This lesson starts from a nanobody, a single-domain antibody fragment of 120 residues, posed against the HTH tetR-type domain-containing protein from Secundilactobacillus. Proteins of this family are typically transcriptional regulators that bind DNA. Residues in both chains are numbered sequentially from the first one shown.

Target sequence: MTKRKPTKIPIDARLRTAYLKLLASQRFDQIKVKTLIAEAGVSHGSFYLYYDSVLDVLEDIEDQFLESLAVTKYAPQTVYDASHPTDELLNKLTSITAQMPTFKRLLGPNGDPYFERKMNQFFDEKLTEYFKNAPQQPPLEQQLIQQAVDGARWSLLKWWSQHDDELSTAQLAQFLNQYMKMIVTLTTK

Starting nanobody sequence: QVQLQESGGGLVQAGGSLRLSCAASGSILKVLVMGWYRQAPGKQRELVAHSSRYGKTNYADSVKGRFTISRDNAKNTVYLQMNSLKPEDTAVYYCNAFAVIGRGTYEKYWGQGTQVTVSS

Folding the sequences together gives this model.
């Protein structure tokens, strides 16, 4: 006979944890309320006190992930130095490392296909700031560089998530800085 | 579409206190991070403090122990209590917000700034 113990974990946190666990075996858009509340150990009524839908739980997980990356020191982006990753980049990658199980699950085969776009928008801010502050690239070349950076950064982050025991946060930051220094000078002329 | 409205700046004697506030309004689903930056003449804009929705905070070393950031999430408003003010705190203080404005759409916003002047 199993006894149910009172929990001190907030209901919304239990729902988020349960969602991530279910994402291992079920697609992000196929997890039903009934399955989620059973896994979280919460009532149907308690679920609707916090969320309107199961997808809102996923969005809250992703929002909290991005929020943890956004709580960093600010420095204006005026130059890319291949040998000196910024404290901001290092802090963001360190925050991803601290949440690596969540990151791996969101990138997994069942994860939200919009998560890549959210991550790109988050990281694009510094490149956008660079183009505002640095010598002019024409708009077309800025767009081409943006697309190349988004693709390369995302691919490297995904690869790193599967090799995080082989490649340190600092090594990835150094590689990304070298890539950024190289690519921001490309031209079609 | 989103506006940040700062208030509470002004002139104060060294050792005095001020409280800044900033409210975000407009087409916002939620505000993830709110905070304050400052820029003194001839210097780069620097972080003063910011706060997540969960109450995680980050402070510049130069203001730790003197400044306190707080939020009212229901009103999308952030406050900065500034105590033991020094002439070195003289700057334009800018509100900053990292907000969700649509599904999968995030944006950073800046206020127009409020002047804080600390006289010796």
């Amino acid at each position: 006979m199993t006894k149910r113990k009172p929990t001190k974990i907030p209901i919304d946190a239990r729902l988020r944890t349960a969602y991530l666990k279910l994402l291992a075996s079920q697609r992000f858009d196929q997890i039903k309320v009934k399955t989620l509340i059973a896994e979280a150990g919460v009532s149907h009524g308690s679920f609707y006190l916090y969320y309107d839908s199961v997808l809102d739980v996923l969005e809250d997980i992703e929002d909290q992930f991005l929020e943890s990356l956004a709580v960093t020191k600010y420095a204006p982006q005026t130059v890319y130095d291949a040998s000196h990753p910024t404290d901001e980049l290092l802090n963001k990658l360190t925050s991803i490392t601290a949440q690596m199980p969540t990151f791996k699950r969101l990138l997994g085969p069942n994860g939200d296909p919009y998560f890549e776009r959210k991550m790109n928008q988050f990281f694009d801010e510094k490149l956008t700031e660079y183009f505002k502050n640095a010598p002019q690239q024409p708009p077309l070349e800025q767009q081409l560089i943006q697309q190349a950076v988004d693709g390369a950064r995302w691919s490297l982050l995904k690869w790193w998530s599967q090799h995080d025991d082989e490649l340190s946060t600092a090594q990835l930051a150094q590689f990304l800085n070298q890539y950024m220094k190289m690519i921001v000078t490309l031209t079609t002329k | 579409q989103v506006q940040l409205q700062e208030s509470g700046g002004g002139l104060v004697q060294a050792g005095g206190s001020l409280r800044l506030s900033c409210a975000a309004s407009g087409s916002i689903l939620k505000v993830l991070v709110m905070g304050w930056y400052r820029q003194a003449p001839g210097k780069q804009r620097e972080l003063v403090a910011h706060s997540s929705r969960y109450g995680k905070t980050n402070y510049a070393d130069s203001v730790k122990g003197r400044f306190t950031i707080s939020r009212d999430n229901a009103k999308n408003t952030v406050y900065l209590q500034m105590n033991s003010l020094k002439p070195e705190d003289t700057a334009v203080y800018y509100c900053n917000a990292f907000a969700v404005i649509g599904r999968g759409t995030y944006e950073k916003y800046w206020g127009q700034g409020t002047q804080v002047t600390v006289s010796s």

In the starting model, the nanobody sits on a strongly acidic stretch of target helix, with E59, D60, D63 and E67 facing it. A second helix contributes the target's K118, Q121, F122 and E125, and a loop offers V71, T72 and Y74. All three binding loops (CDRs) take part. From CDR1, the binder's K30 forms a salt bridge with target D63, while L32 and V33 pack against the same helix. From CDR2, R53 pairs with target D60 and E67, Y54 hydrogen-bonds to Q64, and H50 and N58 rest on V71. From CDR3, F98 covers target A70 and F122, R103 pairs with E59, Y106 reaches D63, L66 and K118, and K108 pairs with E125. Two framework residues, Y37 and R45, lie against target Y74.

Every structure and every binding effect described here comes from computation; none was measured at the bench. Each variant is compared with the current lead, the best design so far.

Variant 1: K30D

The mutation replaces a basic CDR1 residue with an acidic one. In the current lead, the binder's K30 packs on target D63 and forms a salt bridge with it. What should a reversed charge do here?

K30D is predicted to be strongly deleterious, so K30 stays. The model finds no trustworthy placement for the variant, so there are no new contacts to read. The likely reason is charge: an aspartate would face target D63 and D60, turning attraction into repulsion.

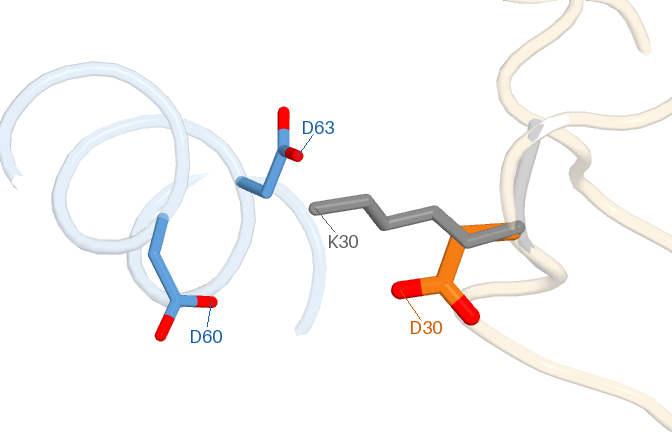
K30D on the nanobody, laid onto the earlier design's pose, with the old side chain in gray, the new one in orange, and target residues D60 and D63 in blue. These views use one predicted model apiece and draw its polar contacts as dashes; the discussion ignores those that don't recur across predictions.

Variant 2: G104N

G104 lies in CDR3 and has only slight contact with target R117, K118 and Q121. Asparagine adds a polar side chain where there was none.

The mutation is predicted to destabilize the complex, and the lead is unchanged. N104 does pack on target Y114, and its backbone hydrogen-bonds to Q121, but elsewhere the binder's R53 loses its salt bridge with E67. The new side chain may need room that costs more than its contacts return.

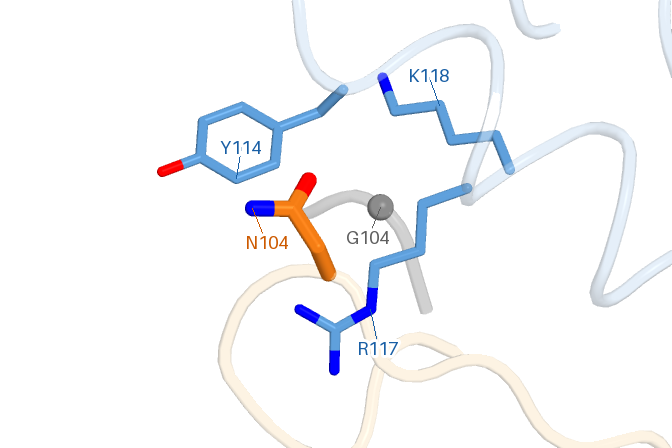
G104N on the nanobody, with target residues Y114, R117 and K118.

Variant 3: Y106R

Y106 is a central CDR3 residue. It hydrogen-bonds to target D63 and packs on L66 and K118. Arginine is also long and could, in principle, pair with D63.

Y106R is predicted to be strongly deleterious, and Y106 is kept. No dependable pose emerges. Arginine lacks the aromatic ring that covers L66, and its positive charge would sit near target K118, which probably outweighs any attraction to D63.

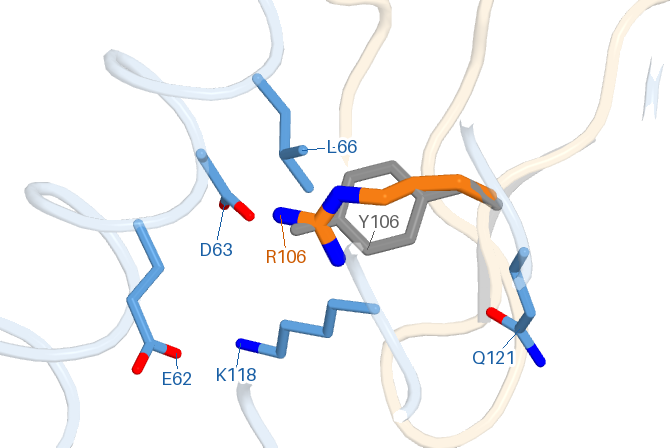
Y106R on the nanobody, laid onto the earlier design's pose, with target residues E62, D63, L66, K118 and Q121.

Variant 4: L32F

L32, in CDR1, packs on target D63 and E67. Phenylalanine is also nonpolar, but it is larger.

Despite the similar chemistry, this variant is predicted to destabilize the complex by a large margin, and it is not carried forward. The model cannot place it with confidence. Since polarity barely changes, the extra size is the natural suspect.

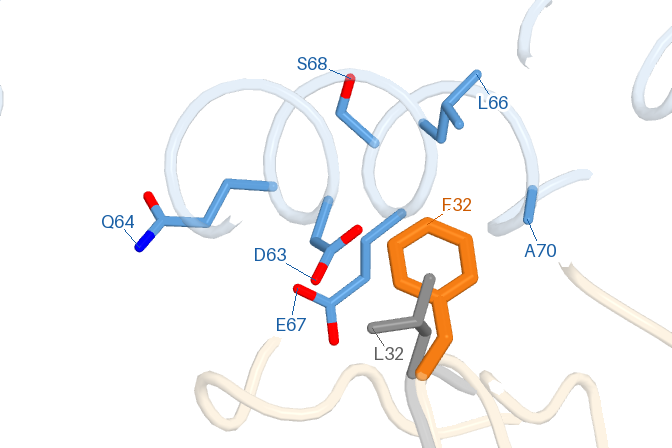
L32F on the nanobody, laid onto the earlier design's pose, with target residues D63, Q64, L66, E67, S68 and A70.

Variant 5: L32D

The same leucine, still packed on target D63 and E67, now becomes a small acid.

L32D is predicted to be strongly deleterious too, leaving the lead as it was. Again the model gives no reliable pose. Here the probable problem is a negative charge set beside two target acids, along with the loss of a nonpolar side chain.

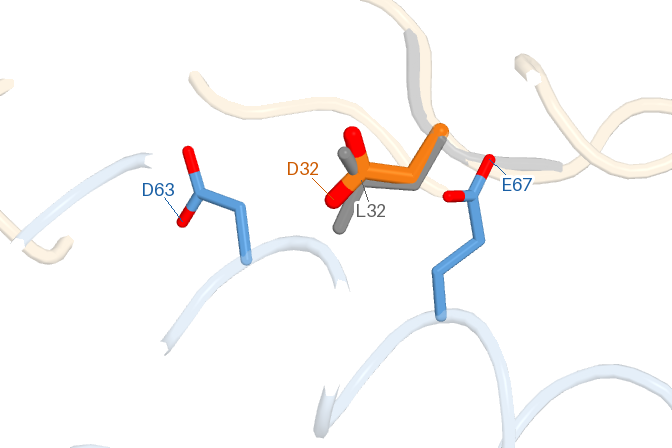
L32D on the nanobody, laid onto the earlier design's pose, with target residues D63 and E67.

Variant 6: G104A

Back at G104, with its light touch on target R117, K118 and Q121, the mutation adds just one methyl group.

G104A is predicted to be neutral, and the glycine stays in the lead. A104 packs on target K118, and its backbone hydrogen-bonds to Q121. Against that, the binder's H50 loses its packing on V71 and R53 its salt bridge with E67. A methyl group is small, which may be why this position accepts it more readily than asparagine.

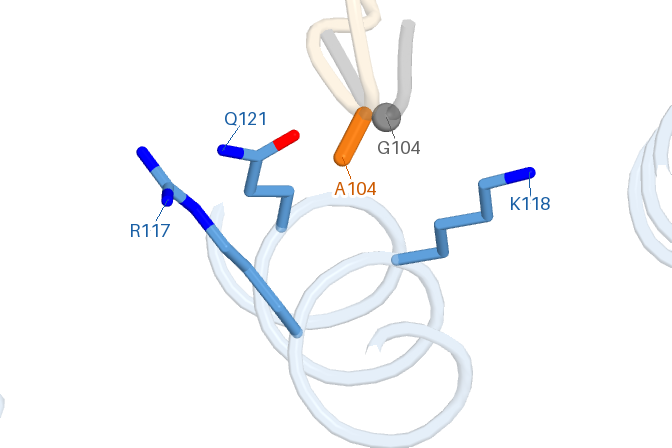
G104A on the nanobody, with target residues R117, K118 and Q121.

Variant 7: R103P

R103 in CDR3 forms a salt bridge with target E59 and packs on Y114. Proline removes the charge and stiffens the backbone.

The predicted effect is neutral, so R103 remains. P103 has only a faint contact with target R117. The binder's Y37 also loses its packing on Y74, and R53 loses its salt bridges with D60 and E67. So many lost contacts would suggest a penalty, and the contacts do not explain why none is predicted.

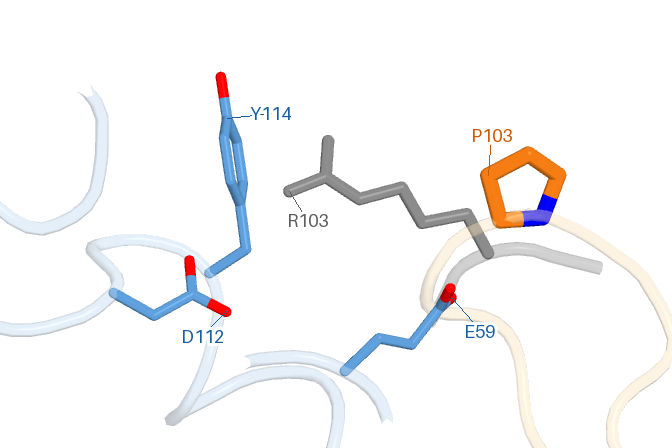
R103P on the nanobody, with target residues E59, D112 and Y114.

Variant 8: R53L

R53 in CDR2 forms salt bridges with target D60 and E67. Leucine gives up both in exchange for a shorter, uncharged side chain. On an acidic surface, is that a good trade?

R53L is predicted to be strongly beneficial and becomes the current lead; L53 is carried forward. The backbone of L53 hydrogen-bonds to target E67. Nearby, the binder's K30 gains a salt bridge with D60, and Y54 packs on D63 and makes a backbone hydrogen bond to E67, though it loses its bond to Q64. One possible reading is that the smaller, neutral residue lets its neighbours engage the acids better.

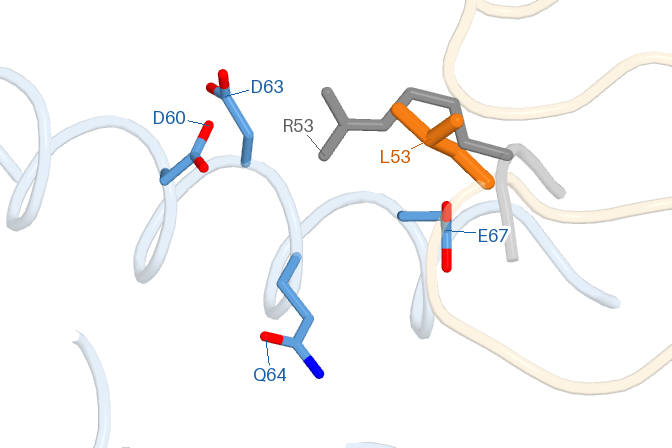
R53L on the nanobody, with target residues D60, D63, Q64 and E67.

Variant 9: V100I

V100 sits in CDR3 and only grazes target D63. Isoleucine is one carbon larger and equally nonpolar.

The variant is predicted to be deleterious, and V100 stays. I100 touches D63 no more than valine did. Elsewhere, the binder's S52 gains a hydrogen bond to E67, while R103 loses its salt bridge with E59 and Y106 its packing on D63. The added bulk may disturb CDR3 without earning a contact of its own.

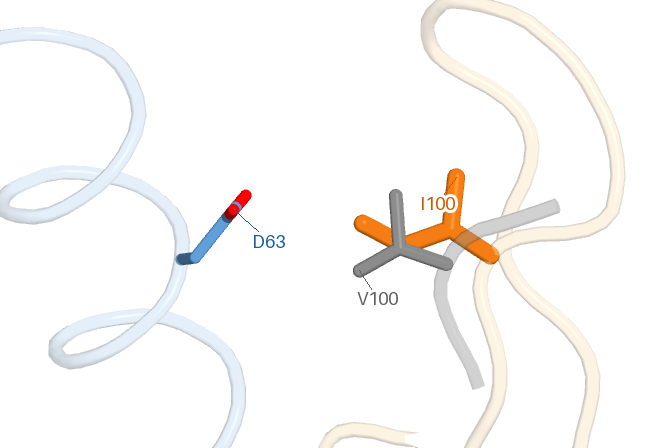
V100I on the nanobody, with target residue D63.

Variant 10: G104L

In the current lead, the backbone of G104 hydrogen-bonds to target Q121. Leucine brings a sizeable nonpolar side chain to the same spot.

G104L is predicted to destabilize the complex, and the glycine is retained. L104 packs on target Y114 and R117 and keeps the backbone bond to Q121. The binder's S52 gains a hydrogen bond to E67, while G55 loses its backbone bond to that residue. As with asparagine, extra packing does not pay off, which fits a position that has little use for bulk.

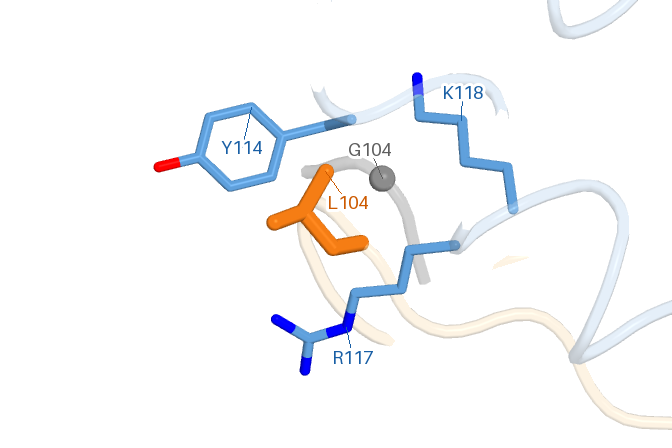
G104L on the nanobody, with target residues Y114, R117 and K118.

Variant 11: L32R

L32 still packs on target D63 and E67. Phenylalanine and aspartate have been tried here; arginine now offers a charge opposite to that of both target acids.

L32R is nevertheless predicted to be strongly deleterious, and L32 is kept. The pose is again unreliable. Favorable charge alone seems not to be enough; a long, charged side chain probably cannot stand in for a compact nonpolar one.

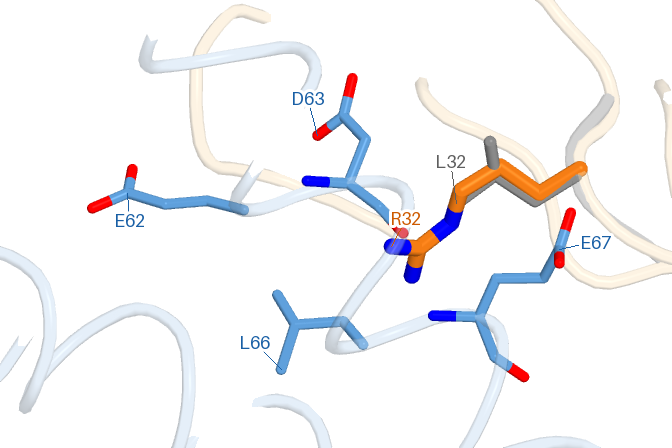
L32R on the nanobody, laid onto the earlier design's pose, with target residues E62, D63, L66 and E67.

Variant 12: K108R

K108, near the end of CDR3, packs on target E125 and forms a salt bridge with it. Arginine keeps the positive charge but has a larger head group with more hydrogen-bonding capacity.

This mutation is predicted to stabilize the complex. R108 joins L53 in the current lead. It keeps both contacts with E125 and adds a side-chain hydrogen bond to the backbone of target A70. The binder's Y106 now packs on F122, while L32 loses its packing on D63. The added hydrogen bond is a plausible source of the gain.

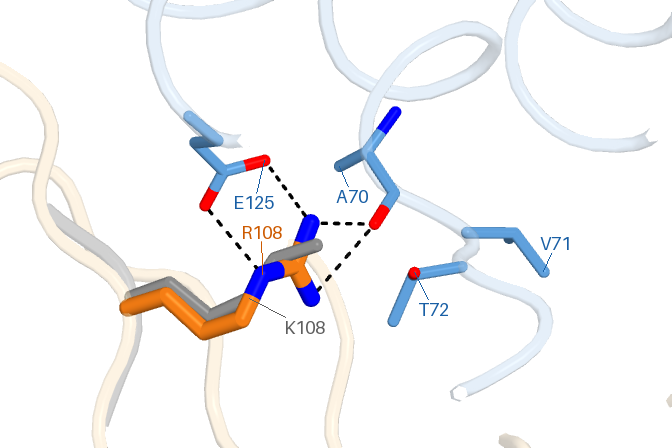
K108R on the nanobody, with target residues A70, V71, T72 and E125.

Variant 13: V33R

V33 in CDR1 packs on target E67 and V71. Arginine could add a salt bridge with E67.

It does, yet the variant is predicted to be strongly deleterious and V33 remains. R33 keeps the packing on E67 and V71 and pairs with E67, and the binder's K30 and L32 both pack on D63. In return, H50 loses V71, S52 loses its packing on E67, and L53 loses its backbone bond there. The larger side chain may well push its neighbours aside.

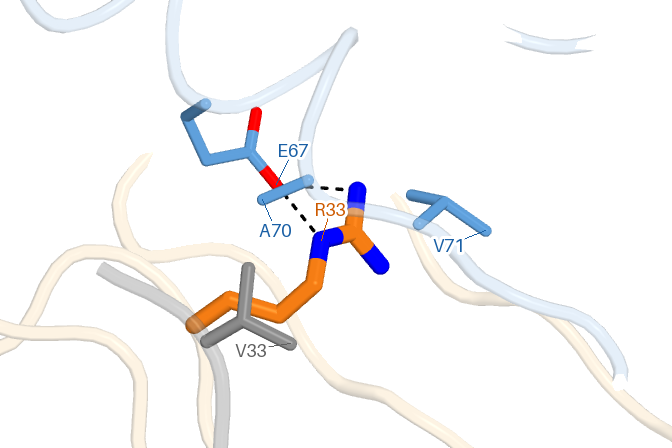
V33R on the nanobody, with target residues E67, A70 and V71.

Variant 14: L53F

L53 meets target E67 through a backbone hydrogen bond. Phenylalanine stays nonpolar but adds an aromatic ring.

L53F is predicted to make essentially no difference, so L53 is kept. F53 only brushes E67. The binder's L32 regains packing on D63, S52 bonds to E67, and the Y54 side chain bonds to the backbone of D60, while G55 loses its backbone bond to E67 and Y106 its packing on D63. Gains and losses may roughly cancel.

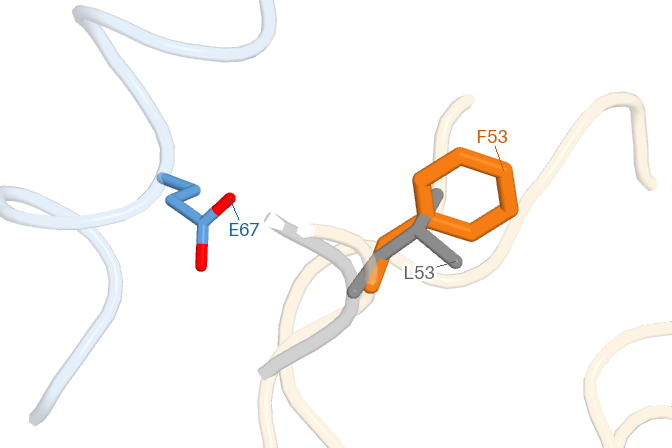
L53F on the nanobody, with target residue E67.

Variant 15: L32R

This mutation returns, now in a lead that carries both L53 and R108. Here L32 packs on target E67 only. Does the changed background make arginine acceptable?

The prediction is again strongly deleterious, and L32 holds its place. No pose can be trusted. The preference for leucine over arginine therefore does not depend on K108.

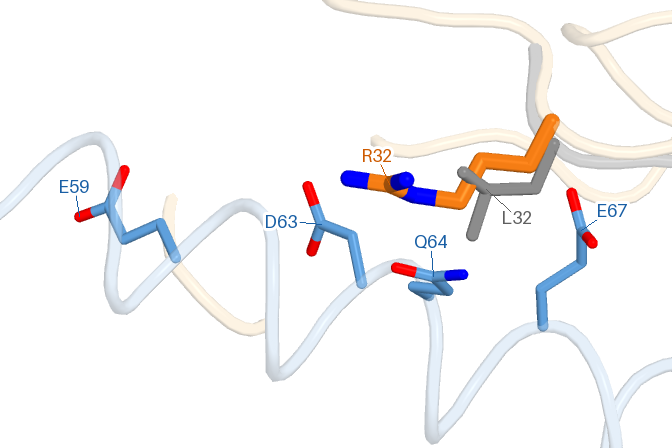
L32R on the nanobody, laid onto the earlier design's pose, with target residues E59, D63, Q64 and E67.

Variant 16: Y54V

Y54 in CDR2 has become a busy residue: it hydrogen-bonds to target D60, packs on D60, D63, Q64 and E67, and makes a backbone hydrogen bond to E67. Valine has neither the ring nor the hydroxyl.

Y54V is predicted to destabilize the complex severely, and Y54 stays. V54 makes only marginal contact with E67, and the binder's G55 loses its backbone bond to the same residue. Valine is probably too small and too nonpolar to replace what tyrosine does here.

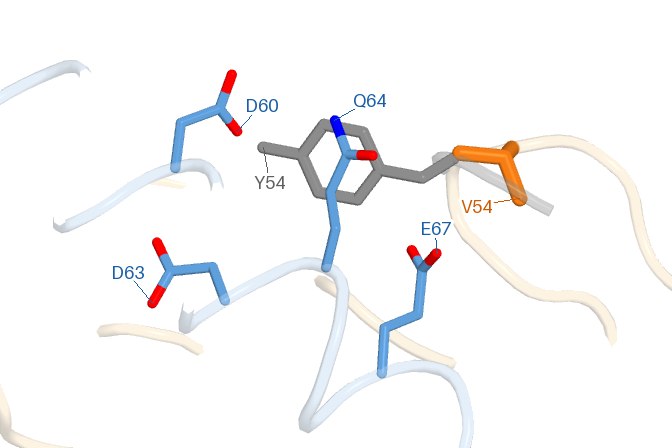
Y54V on the nanobody, with target residues D60, D63, Q64 and E67.

Variant 17: R108Q

R108 pairs with target E125, packs on it, and hydrogen-bonds to the backbone of A70. Glutamine is polar but uncharged.

R108Q is predicted to be deleterious, and R108 is retained. Q108 scarcely meets E125. The binder's L32 packs on D63 and the backbone of G104 bonds to R117, but these gains do not appear to compensate. Losing the positive charge opposite E125 is the likely cause.

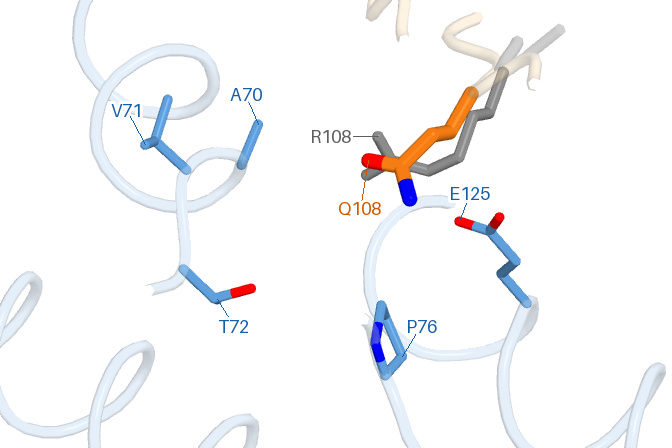
R108Q on the nanobody, with target residues A70, V71, T72, P76 and E125.

What this target wants from a binder

The overall best design is the lead carrying R53L/K108R, predicted to be strongly beneficial relative to the start.

Final nanobody sequence: QVQLQESGGGLVQAGGSLRLSCAASGSILKVLVMGWYRQAPGKQRELVAHSSLYGKTNYADSVKGRFTISRDNAKNTVYLQMNSLKPEDTAVYYCNAFAVIGRGTYERYWGQGTQVTVSS

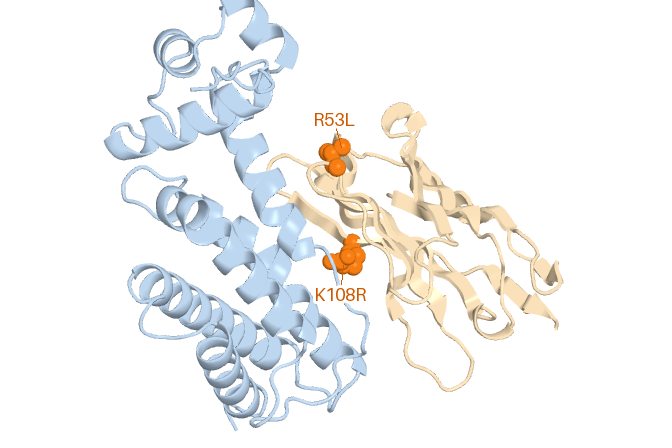
The whole final complex, with the target in pale blue, the binder in pale orange, and the side chains that differ from the start shown as orange spheres.

The target presents acids with nonpolar patches between them, and the predictions favor a binder that answers each in its place. Positive charge suits the edges: a lysine at 30 facing D60 and D63, where aspartate fails, and an arginine at 108 facing E125, where arginine is favored over both lysine and glutamine. Tyrosines suit the center. Y54 and Y106 combine a ring with hydrogen bonding, and neither valine at 54 nor arginine at 106 is predicted to replace them.

Between these, modest nonpolar residues are favored. Position 32 wants leucine rather than phenylalanine, aspartate or arginine, and position 33 wants valine rather than arginine. At 53, leucine is strongly favored over arginine, and phenylalanine does about as well. At 100, valine is favored over isoleucine. Position 104 is best left small: glycine and alanine look equivalent, while asparagine and leucine are predicted to be worse. R103 seems replaceable, since proline there is predicted to be neutral, though that was tried only in the starting background.

The main thing to avoid is adding positive charge merely because an acid is near. Arginine at 32, 33 or 106 is predicted to be costly, even at 33, where it forms a new salt bridge. Bulk in tight places and acids facing the acidic helix are also disfavored. All of this remains a set of predictions awaiting experiment.